The target was a FixJ family two-component response regulator, possibly just one domain of it.

Target sequence: MTENSTGDVLALIPYDMQRSMRYLVNAVVGVLTICDNADDFAQHSRQKIYAVALIPASLPTQEWWTLWGLLSTMEPQPSILVYTLSSDFPMWSAVLEAGGFDVLVAPFTEVNLRTAVESATNYFYQRLTY

Starting antibody Fv, numbered sequentially along each chain: VH: QVQLQQSGTELKKPGASVKISCKATGYIFAMFYIEWIKQRPGHGLEWIGEIYPYNGYANYNENFKGKATFTANTSSNTVYMQLSSLTSEDSAVYYCARKGGPNVLKYWGQGTLVTVSA VL: DIVMTQSQKFMSTSVGDRVSVTCKASQNIYRYLAWYQEKPGQSPKTLIYSATTRDSGVPDRFTGSASGTDFTLTITNVQSEDLAEYFCQQTLSRRLTFGGGTKLEIK

Backbone model:
């Protein structure tokens, strides 16, 4: 369940987010780096190329804007998946307009996470091939 | 609907400076870098640089360091580019633009003509 | 720097014709290429991104293709409103670079 279904994923899953989210992501993603905060995310983002960035919608405002600015500078830019516990994510359309790949709304299942990550991975690598 | 409205035509003498504005409407201003592009007839388009309005971080094309300076005013949803020590080589149309997905310049200002002559 | 070259500076065609605008990158840019249309008196408008994907609202007579570092914008059934300058741009690097442009004249 590695190179053929998902690429390298850099995920920000704050420690106080559910253990279930960390468990689900580990179950569906073959090559995964999990970060607890935006600073840790920034550090890892500079170390290698990632196909998918998985980030939460619910961060403090300053942290979210700083993270979003960072994502815009990654080269090549990963496919960006934003996940939210709320069906009422006011920035959903802005995320997609800014080049985000998709917004994933709870409840999260192994199936919907796998589908989203695989689709995001395929989108990233399609831009690398003819 | 996203709009980028630039300030008007500028006529300047060599050695002067000019400040071009780009007012953004229709989207979350702080969320997107604003790109600056120079267009001279026969020379095509050149990327000058970009600014992230949330925190004012600017990334300049090396060829324009010292020439161009970007600032942002988040209360007015406006970014600025100042060009210093103007020469005839600075005569051009200047665009502000915003990236859309995936990493393309989707929205463009109407352009600002700067003419530098003695 | 990634140099983008449009070798044809001018092209002339007629309504109903098929025309192809070419662009070459100095290195592999994969599918990170966009095409823009700049009509007289108007600012540039995105036509194609990711080498082959039309932006929303762009007629299907505009088609992008790629082979290695050679990229092509093909316009079929050319219309009088297609009078414009066409630019390619690589989107791989933050340091954006553009082709020199191709002016399309329509008789």
């Amino acid at each position: 369940m590695t190179e053929n279904s998902t690429g390298d994923v850099l995920a920000l899953i704050p420690y106080d987010m559910q253990r279930s989210m960390r468990y689900l992501v580990n179950a569906v993603v073959g090559v995964l780096t999990i970060c607890d905060n935006a600073d840790d995310f920034a550090q890892h983002s500079r170390q290698k190329i990632y196909a998918v960035a998985l980030i939460p919608a619910s961060l403090p405002t300053q942290e979210w804007w700083t993270l979003w600015g960072l994502l815009s500078t990654m080269e090549p830019q990963p496919s960006i998946l934003v996940y939210t516990l709320s069906s009422d994510f006011p920035m959903w359309s802005a995320v997609l307009e800014a080049g985000g790949f998709d917004v994933l709304v709870a409840p999260f299942t192994e199936v919907n996470l796998r589908t989203a990550v695989e689709s995001a991975t395929n989108y990233f690598y399609q831009r690398l091939t003819y | 609907q996203v709009q980028l409205q630039q300030s008007g035509t500028e006529l300047k003498k060599p050695g002067a400076s000019v400040k071009i504005s780009c007012k953004a409407t229709g989207y979350i201003f702080a969320m997107f870098y604003i790109e600056w592009i120079k267009q001279r007839p026969g020379h095509g388009l050149e990327w000058i640089g970009e600014i992230y309005p949330y925190n004012g971080y600017a990334n300049y094309n090396e060829n324009f360091k010292g020439k161009a300076t970007f600032t942002a005013n988040t209360s007015s949803n406006t970014v600025y580019m100042q060009l210093s020590s103007l020469t005839s080589e600075d005569s051009a149309v200047y665009y502000c633009a915003r990236k859309g997905g995936p990493n393309v310049l989707k929205y463009w200002g109407q352009g600002t003509l700067v003419t530098v002559s003695a | 720097d990634i140099v983008m070259t449009q070798s044809q500076k001018f092209m002339s065609t007629s309504v109903g014709d098929r025309v192809s605008v070419t662009c070459k990158a100095s290195q592999n840019i994969y599918r990170y290429l966009a095409w823009y249309q700049e009509k007289p008196g108007q600012s540039p408008k995105t036509l194609i991104y990711s080498a082959t994907t039309r932006d929303s609202g762009v007629p299907d007579r505009f088609t992008g293709s790629a082979s290695g570092t050679d990229f092509t914008l093909t316009i079929t059934n050319v219309q009088s409103e297609d009078l414009a300058e066409y630019f390619c741009q690589q989107t791989l690097s933050r340091r954006l670079t553009f082709g020199g442009g191709t002016k399309l004249e329509i008789k």

All structures and binding outcomes here were computational predictions, and none was measured.

The first candidate combined tryptophan in place of heavy-chain Phe32, isoleucine in place of light-chain Tyr32 and glycine in place of light-chain Ser50. It came out behind the baseline, the starting design, in the prediction. Phe32 had rested on target Ala98, Tyr32 on target Arg127 and Leu128, and Ser50 had grazed Arg127. The new complex could not be modelled reliably, and no single edit could be blamed.

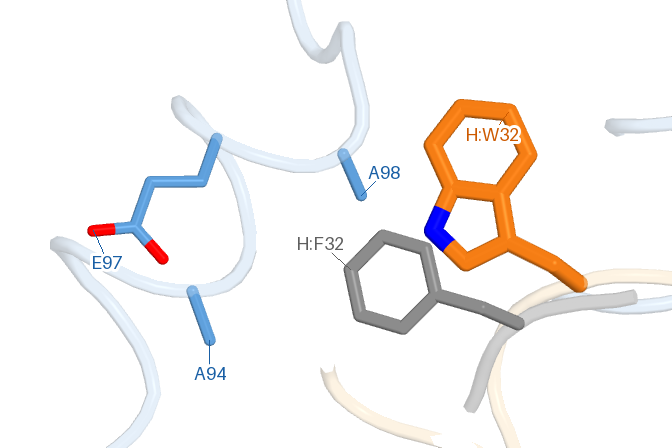
Tryptophan in place of heavy-chain Phe32 near target Ala94, Glu97 and Ala98, with the old side chain gray, the new one orange and the target blue. These views use one predicted model apiece and draw its polar contacts as dashes; only those that persist from model to model count as bonds in the text.

Asparagine in place of heavy-chain Tyr54, in CDR-H2, was predicted to be harmful. The tyrosine had lain against Gln62 and Trp65 on a target helix. The candidate's placement was uncertain, but a short polar amide probably could not cover that surface as a ring did.

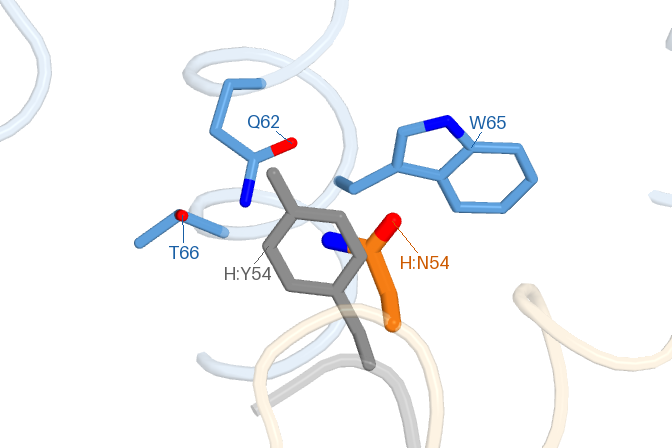
Asparagine in place of heavy-chain Tyr54, beside target Gln62, Trp65 and Thr66.

With phenylalanine in place of heavy-chain Tyr52, also in CDR-H2, the design ranked lower. Tyr52 had pressed against target Trp65 and Gly69 and hydrogen-bonded to their backbone. No dependable pose emerged, but phenylalanine lacks only the hydroxyl, which suggested that those bonds mattered.

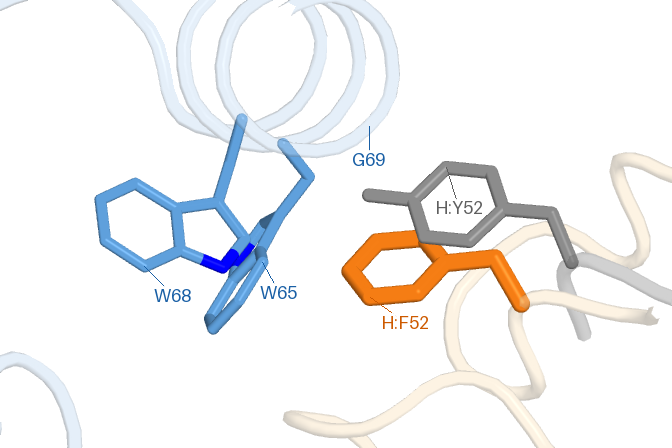
Phenylalanine in place of heavy-chain Tyr52, near target Trp65, Trp68 and Gly69.

Phenylalanine in place of light-chain Tyr30, in CDR-L1, was predicted to be harmless but no improvement. Either ring lay against target Leu128, so this hydroxyl seemed dispensable. Light-chain Arg31 lost its packing and backbone hydrogen bond with target Arg127, at no evident cost. The baseline stayed.

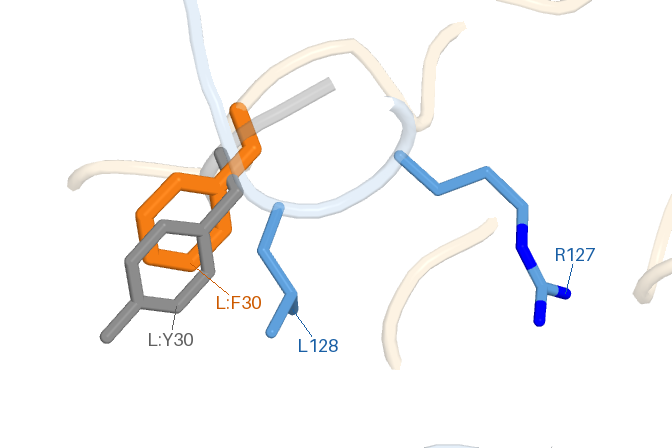
Phenylalanine in place of light-chain Tyr30, beside target Arg127 and Leu128.

Tryptophan in place of heavy-chain Ile28, in CDR-H1, made binding less likely, by the model. Isoleucine had given target Trp65 a compact hydrophobic partner. The larger indole may have crowded it, though the candidate could not be positioned well enough to tell.

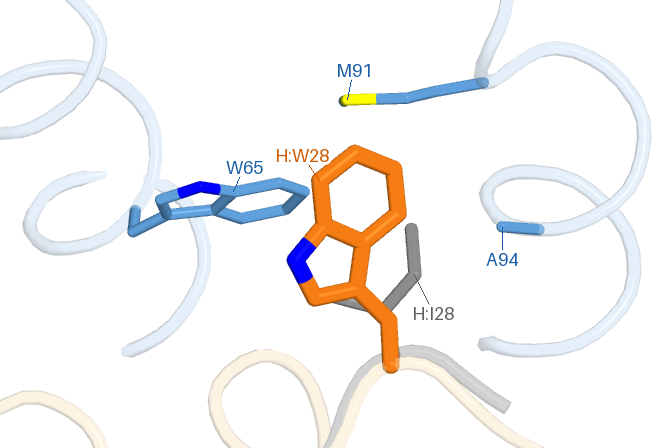
Tryptophan in place of heavy-chain Ile28, near target Trp65, Met91 and Ala94.

A candidate with tyrosine in place of light-chain Leu92, in CDR-L3, was expected to be a weaker binder. Leucine had only brushed target Glu75 and Pro76, and the new arrangement was unresolved, so the contacts did not explain the drop.

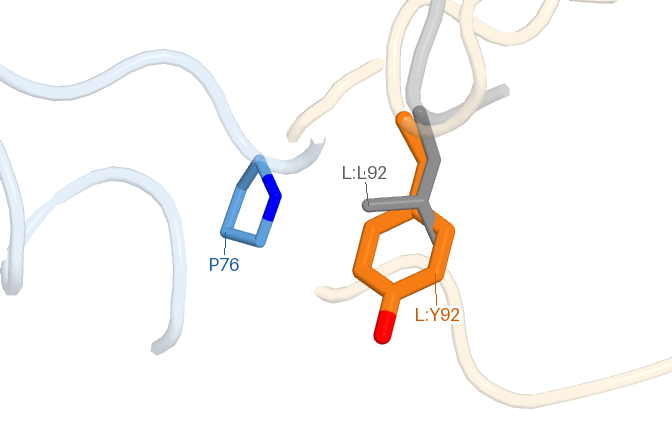
Tyrosine in place of light-chain Leu92 near target Pro76, with the variant overlaid on the earlier design's pose.

Leucine in place of heavy-chain Phe32, tryptophan in place of heavy-chain Tyr54 and asparagine in place of light-chain Tyr30 together ranked lower. The original rings had met target Ala98, Gln62 and Trp65, and Leu128, respectively. Reshaping several hydrophobic contacts at once may have spoiled the fit, but without a trustworthy pose or separate tests the cause remained open.

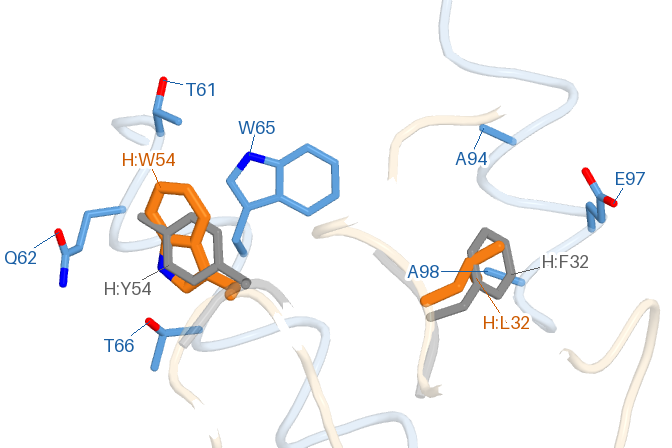
Tryptophan in place of heavy-chain Tyr54 and leucine in place of heavy-chain Phe32, near target Gln62, Trp65, Glu97 and Ala98.

Tyrosine in place of heavy-chain Met31, in CDR-H1, came out behind in the prediction. Methionine had nestled among target Trp65, Trp68, Met91, Ala94 and Val95, with its backbone hydrogen-bonded to Trp68. The candidate had no reliable placement; a rigid ring plausibly fitted this hydrophobic hollow less well than a flexible chain.

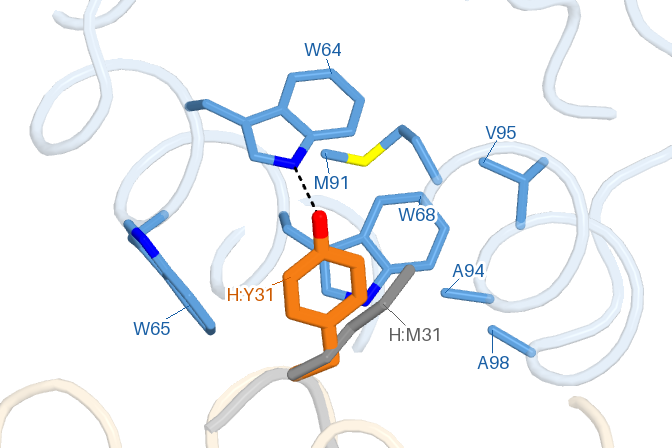
Tyrosine in place of heavy-chain Met31, among target Trp65, Trp68, Met91, Ala94 and Val95.

Glutamine in place of heavy-chain Tyr52 was predicted to be harmful, and left the binding geometry in doubt. Glutamine can donate hydrogen bonds but has no ring to lay against target Trp65 and Gly69. Taken with the phenylalanine result, this implied a need for both ring and hydroxyl.

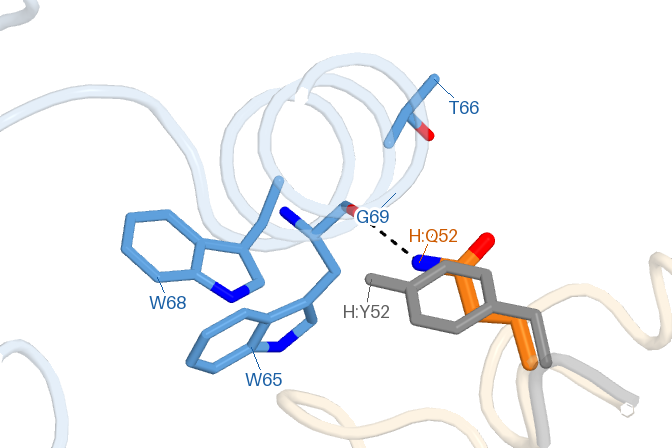
Glutamine in place of heavy-chain Tyr52, near target Trp65, Thr66, Trp68 and Gly69.

Leucine in place of light-chain Arg94, in CDR-L3, ranked about level with the baseline and was not kept. Arginine had lain along target Thr73 and Glu75, its backbone bonding to Glu75, whereas leucine only skimmed Ser72, Met74 and Glu75. Heavy-chain Met31, Phe32 and Tyr52 gained packing, perhaps offsetting this and the losses between heavy-chain Tyr33 and target Gly69, and between light-chain Arg31 and target Arg127.

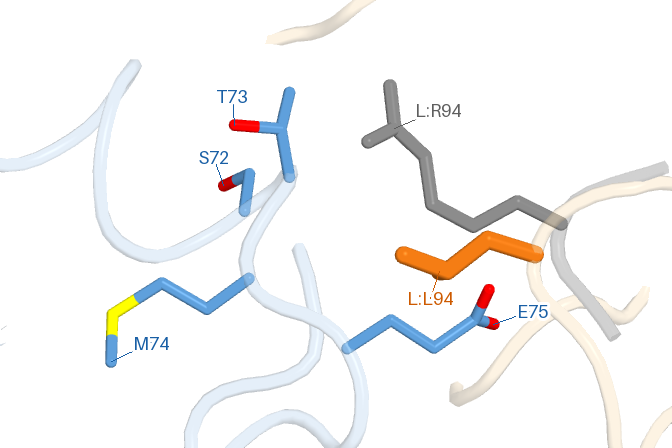
Leucine in place of light-chain Arg94 near target Ser72, Thr73, Met74 and Glu75, with the old binder overlaid on the new pose.

With leucine in place of heavy-chain Met31, the design was less likely to bind, by the model, and could not be placed with confidence. Leucine is hydrophobic and similar in size, but branched. Since tyrosine had also ranked lower, the hollow by target Trp65 and Trp68 seemed to prefer methionine's slender, flexible shape.

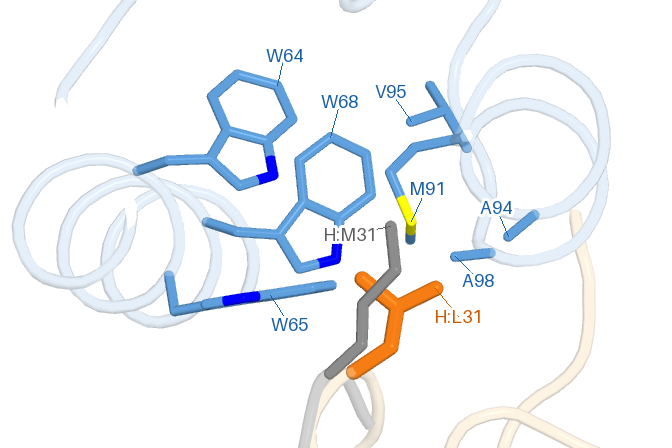
Leucine in place of heavy-chain Met31, among target Trp65, Trp68, Met91, Ala94 and Val95.

Isoleucine in place of heavy-chain Ala30, in CDR-H1, came out ahead in the prediction and became the baseline. Alanine had hardly reached target Trp65, while isoleucine sat against it, probably burying more of the indole. Light-chain Gly68 also gained a backbone hydrogen bond to target Tyr130.

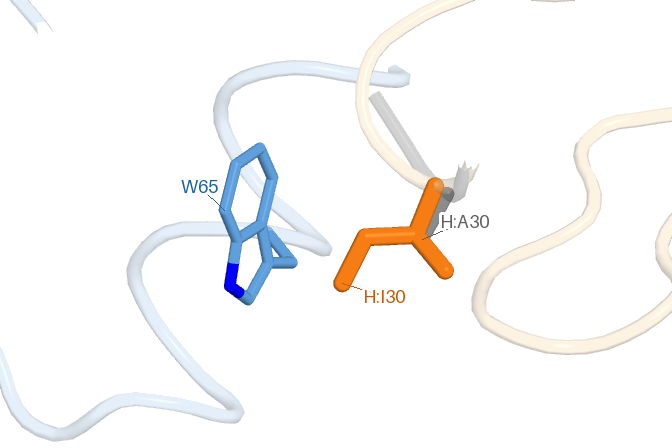
Isoleucine in place of heavy-chain Ala30, beside target Trp65.

Asparagine in place of heavy-chain Gly100, in CDR-H3, was predicted to be helpful and was carried forward. The contacts did not explain why: both residues merely grazed target Glu97, and heavy-chain Tyr107 lost its hydrogen bond to that glutamate. Replacing a flexible glycine may have steadied the loop.

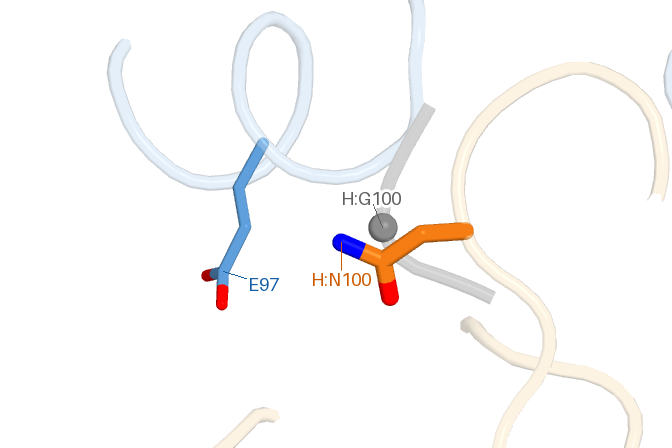
Asparagine in place of heavy-chain Gly100, near target Glu97.

Phenylalanine in place of heavy-chain Tyr52, asparagine in place of heavy-chain Tyr54 and threonine in place of light-chain Ser93 together ranked far lower, with no credible pose. The tyrosines had held the target helix from Gln62 to Gly69, while Ser93 had scarcely met target Glu75. Each heavy-chain edit had been unfavorable alone, making them the likelier causes.

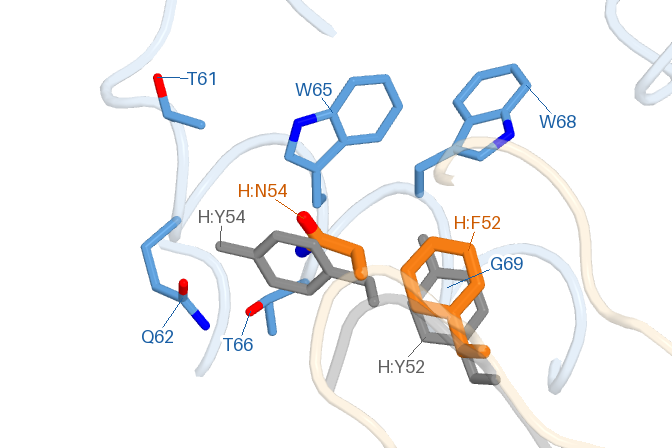
Phenylalanine in place of heavy-chain Tyr52 and asparagine in place of heavy-chain Tyr54, near target Gln62, Trp65, Trp68 and Gly69.

Phenylalanine in place of heavy-chain Tyr52, alone on this baseline, was expected to give a much weaker binder. The pose was again uncertain. Losing the hydroxyl that bonded to the backbone of target Trp65 and Gly69 was apparently enough for a large drop, even with Ile30 and Asn100 in the heavy chain.

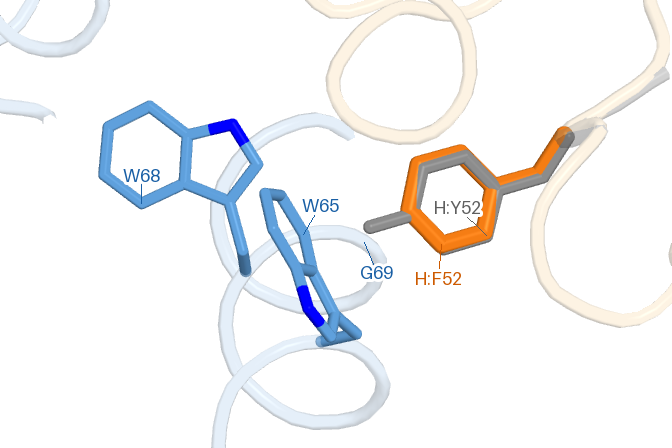
Phenylalanine in place of heavy-chain Tyr52, beside target Trp65, Trp68 and Gly69.

Tryptophan in place of heavy-chain Tyr33, in CDR-H1, made little difference in the prediction. In this baseline, tyrosine had hydrogen-bonded to the backbone of target Gly69 and leaned on Gly69 and Ser72. Tryptophan kept that bond, added one to Ser72 and shifted its packing to Thr73, while light-chain Ser50 gained a bond to target Arg127. The extra bonds brought no clear benefit, and the baseline stayed.

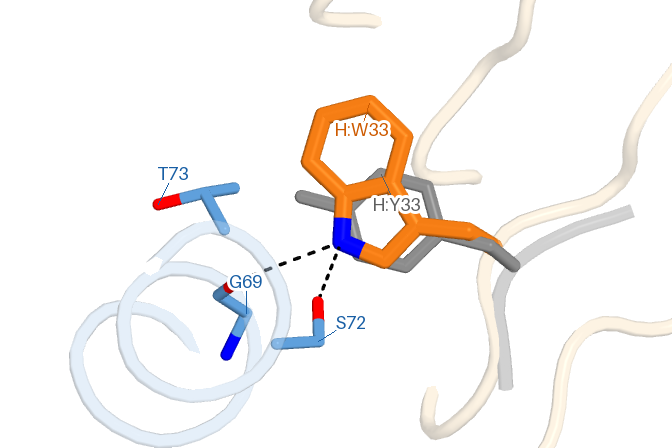
Tryptophan in place of heavy-chain Tyr33, near target Gly69, Ser72 and Thr73.

A candidate with threonine in place of Ile30, leucine in place of Tyr33 and tyrosine in place of Gly101, all heavy-chain edits, ranked higher and became the baseline. Thr30 still touched target Trp65. Leu33 gave up the bond to target Gly69 and settled against Ser72 and Thr73. In CDR-H3, Gly101 had only brushed target Gln77, Ala98 and Gly99, whereas Tyr101 lay against Gln77, Gly99 and Arg127 and hydrogen-bonded to Arg127. Meanwhile, heavy-chain Met31 traded target Val95 for Ala98, and light-chain Arg31 let go of Arg127. Filling the space beside the glycine was a plausible source of the gain, but no edit was isolated.

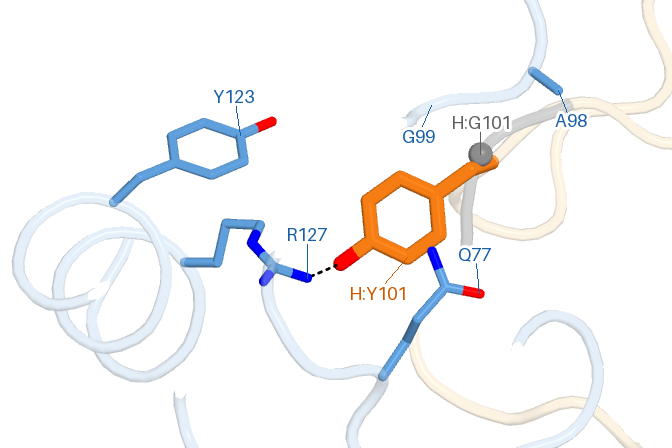
Tyrosine in place of heavy-chain Gly101, among target Gln77, Ala98, Gly99, Tyr123 and Arg127.

That candidate was the best overall, ranking far above the start with a confidently predicted interface. Its edits were heavy-chain Thr30, Leu33, Asn100 and Tyr101.

Final design: VH: QVQLQQSGTELKKPGASVKISCKATGYIFTMFLIEWIKQRPGHGLEWIGEIYPYNGYANYNENFKGKATFTANTSSNTVYMQLSSLTSEDSAVYYCARKNYPNVLKYWGQGTLVTVSA VL: DIVMTQSQKFMSTSVGDRVSVTCKASQNIYRYLAWYQEKPGQSPKTLIYSATTRDSGVPDRFTGSASGTDFTLTITNVQSEDLAEYFCQQTLSRRLTFGGGTKLEIK

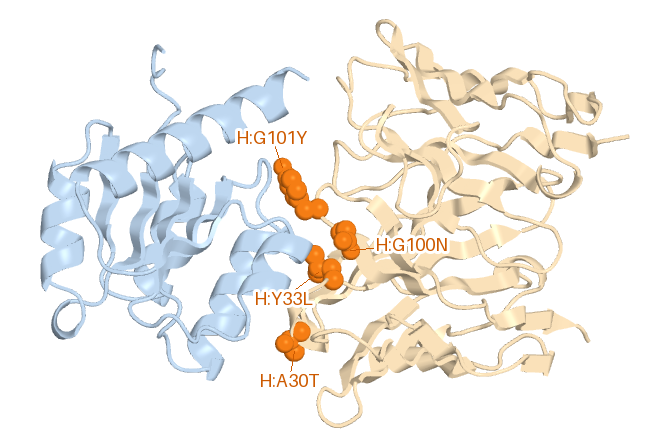
The whole final complex, with the target pale blue, the binder pale orange and side chains that differ from the start as orange spheres.

The predictions favored close coverage of target Trp65 and its helix. On the heavy chain, that meant compact Ile28, a modest branched residue at position 30, flexible Met31 in the hydrophobic hollow, Tyr52 with its backbone-binding hydroxyl, and a ring at Tyr54. Further along, heavy-chain Phe32 covered target Ala98, heavy-chain Arg98 formed a salt bridge with target Glu97, and heavy-chain Tyr101 and light-chain Tyr32 engaged target Arg127, although none of these was tested alone. Asparagine was preferred to glycine at heavy-chain position 100, while heavy-chain position 33 and light-chain positions 30 and 94 tolerated some change. The predictions argued against tryptophan at heavy-chain position 28, ringed or branched substitutes for Met31, a small polar residue for Tyr54, tyrosine at light-chain position 92 and, most consistently, replacing heavy-chain Tyr52.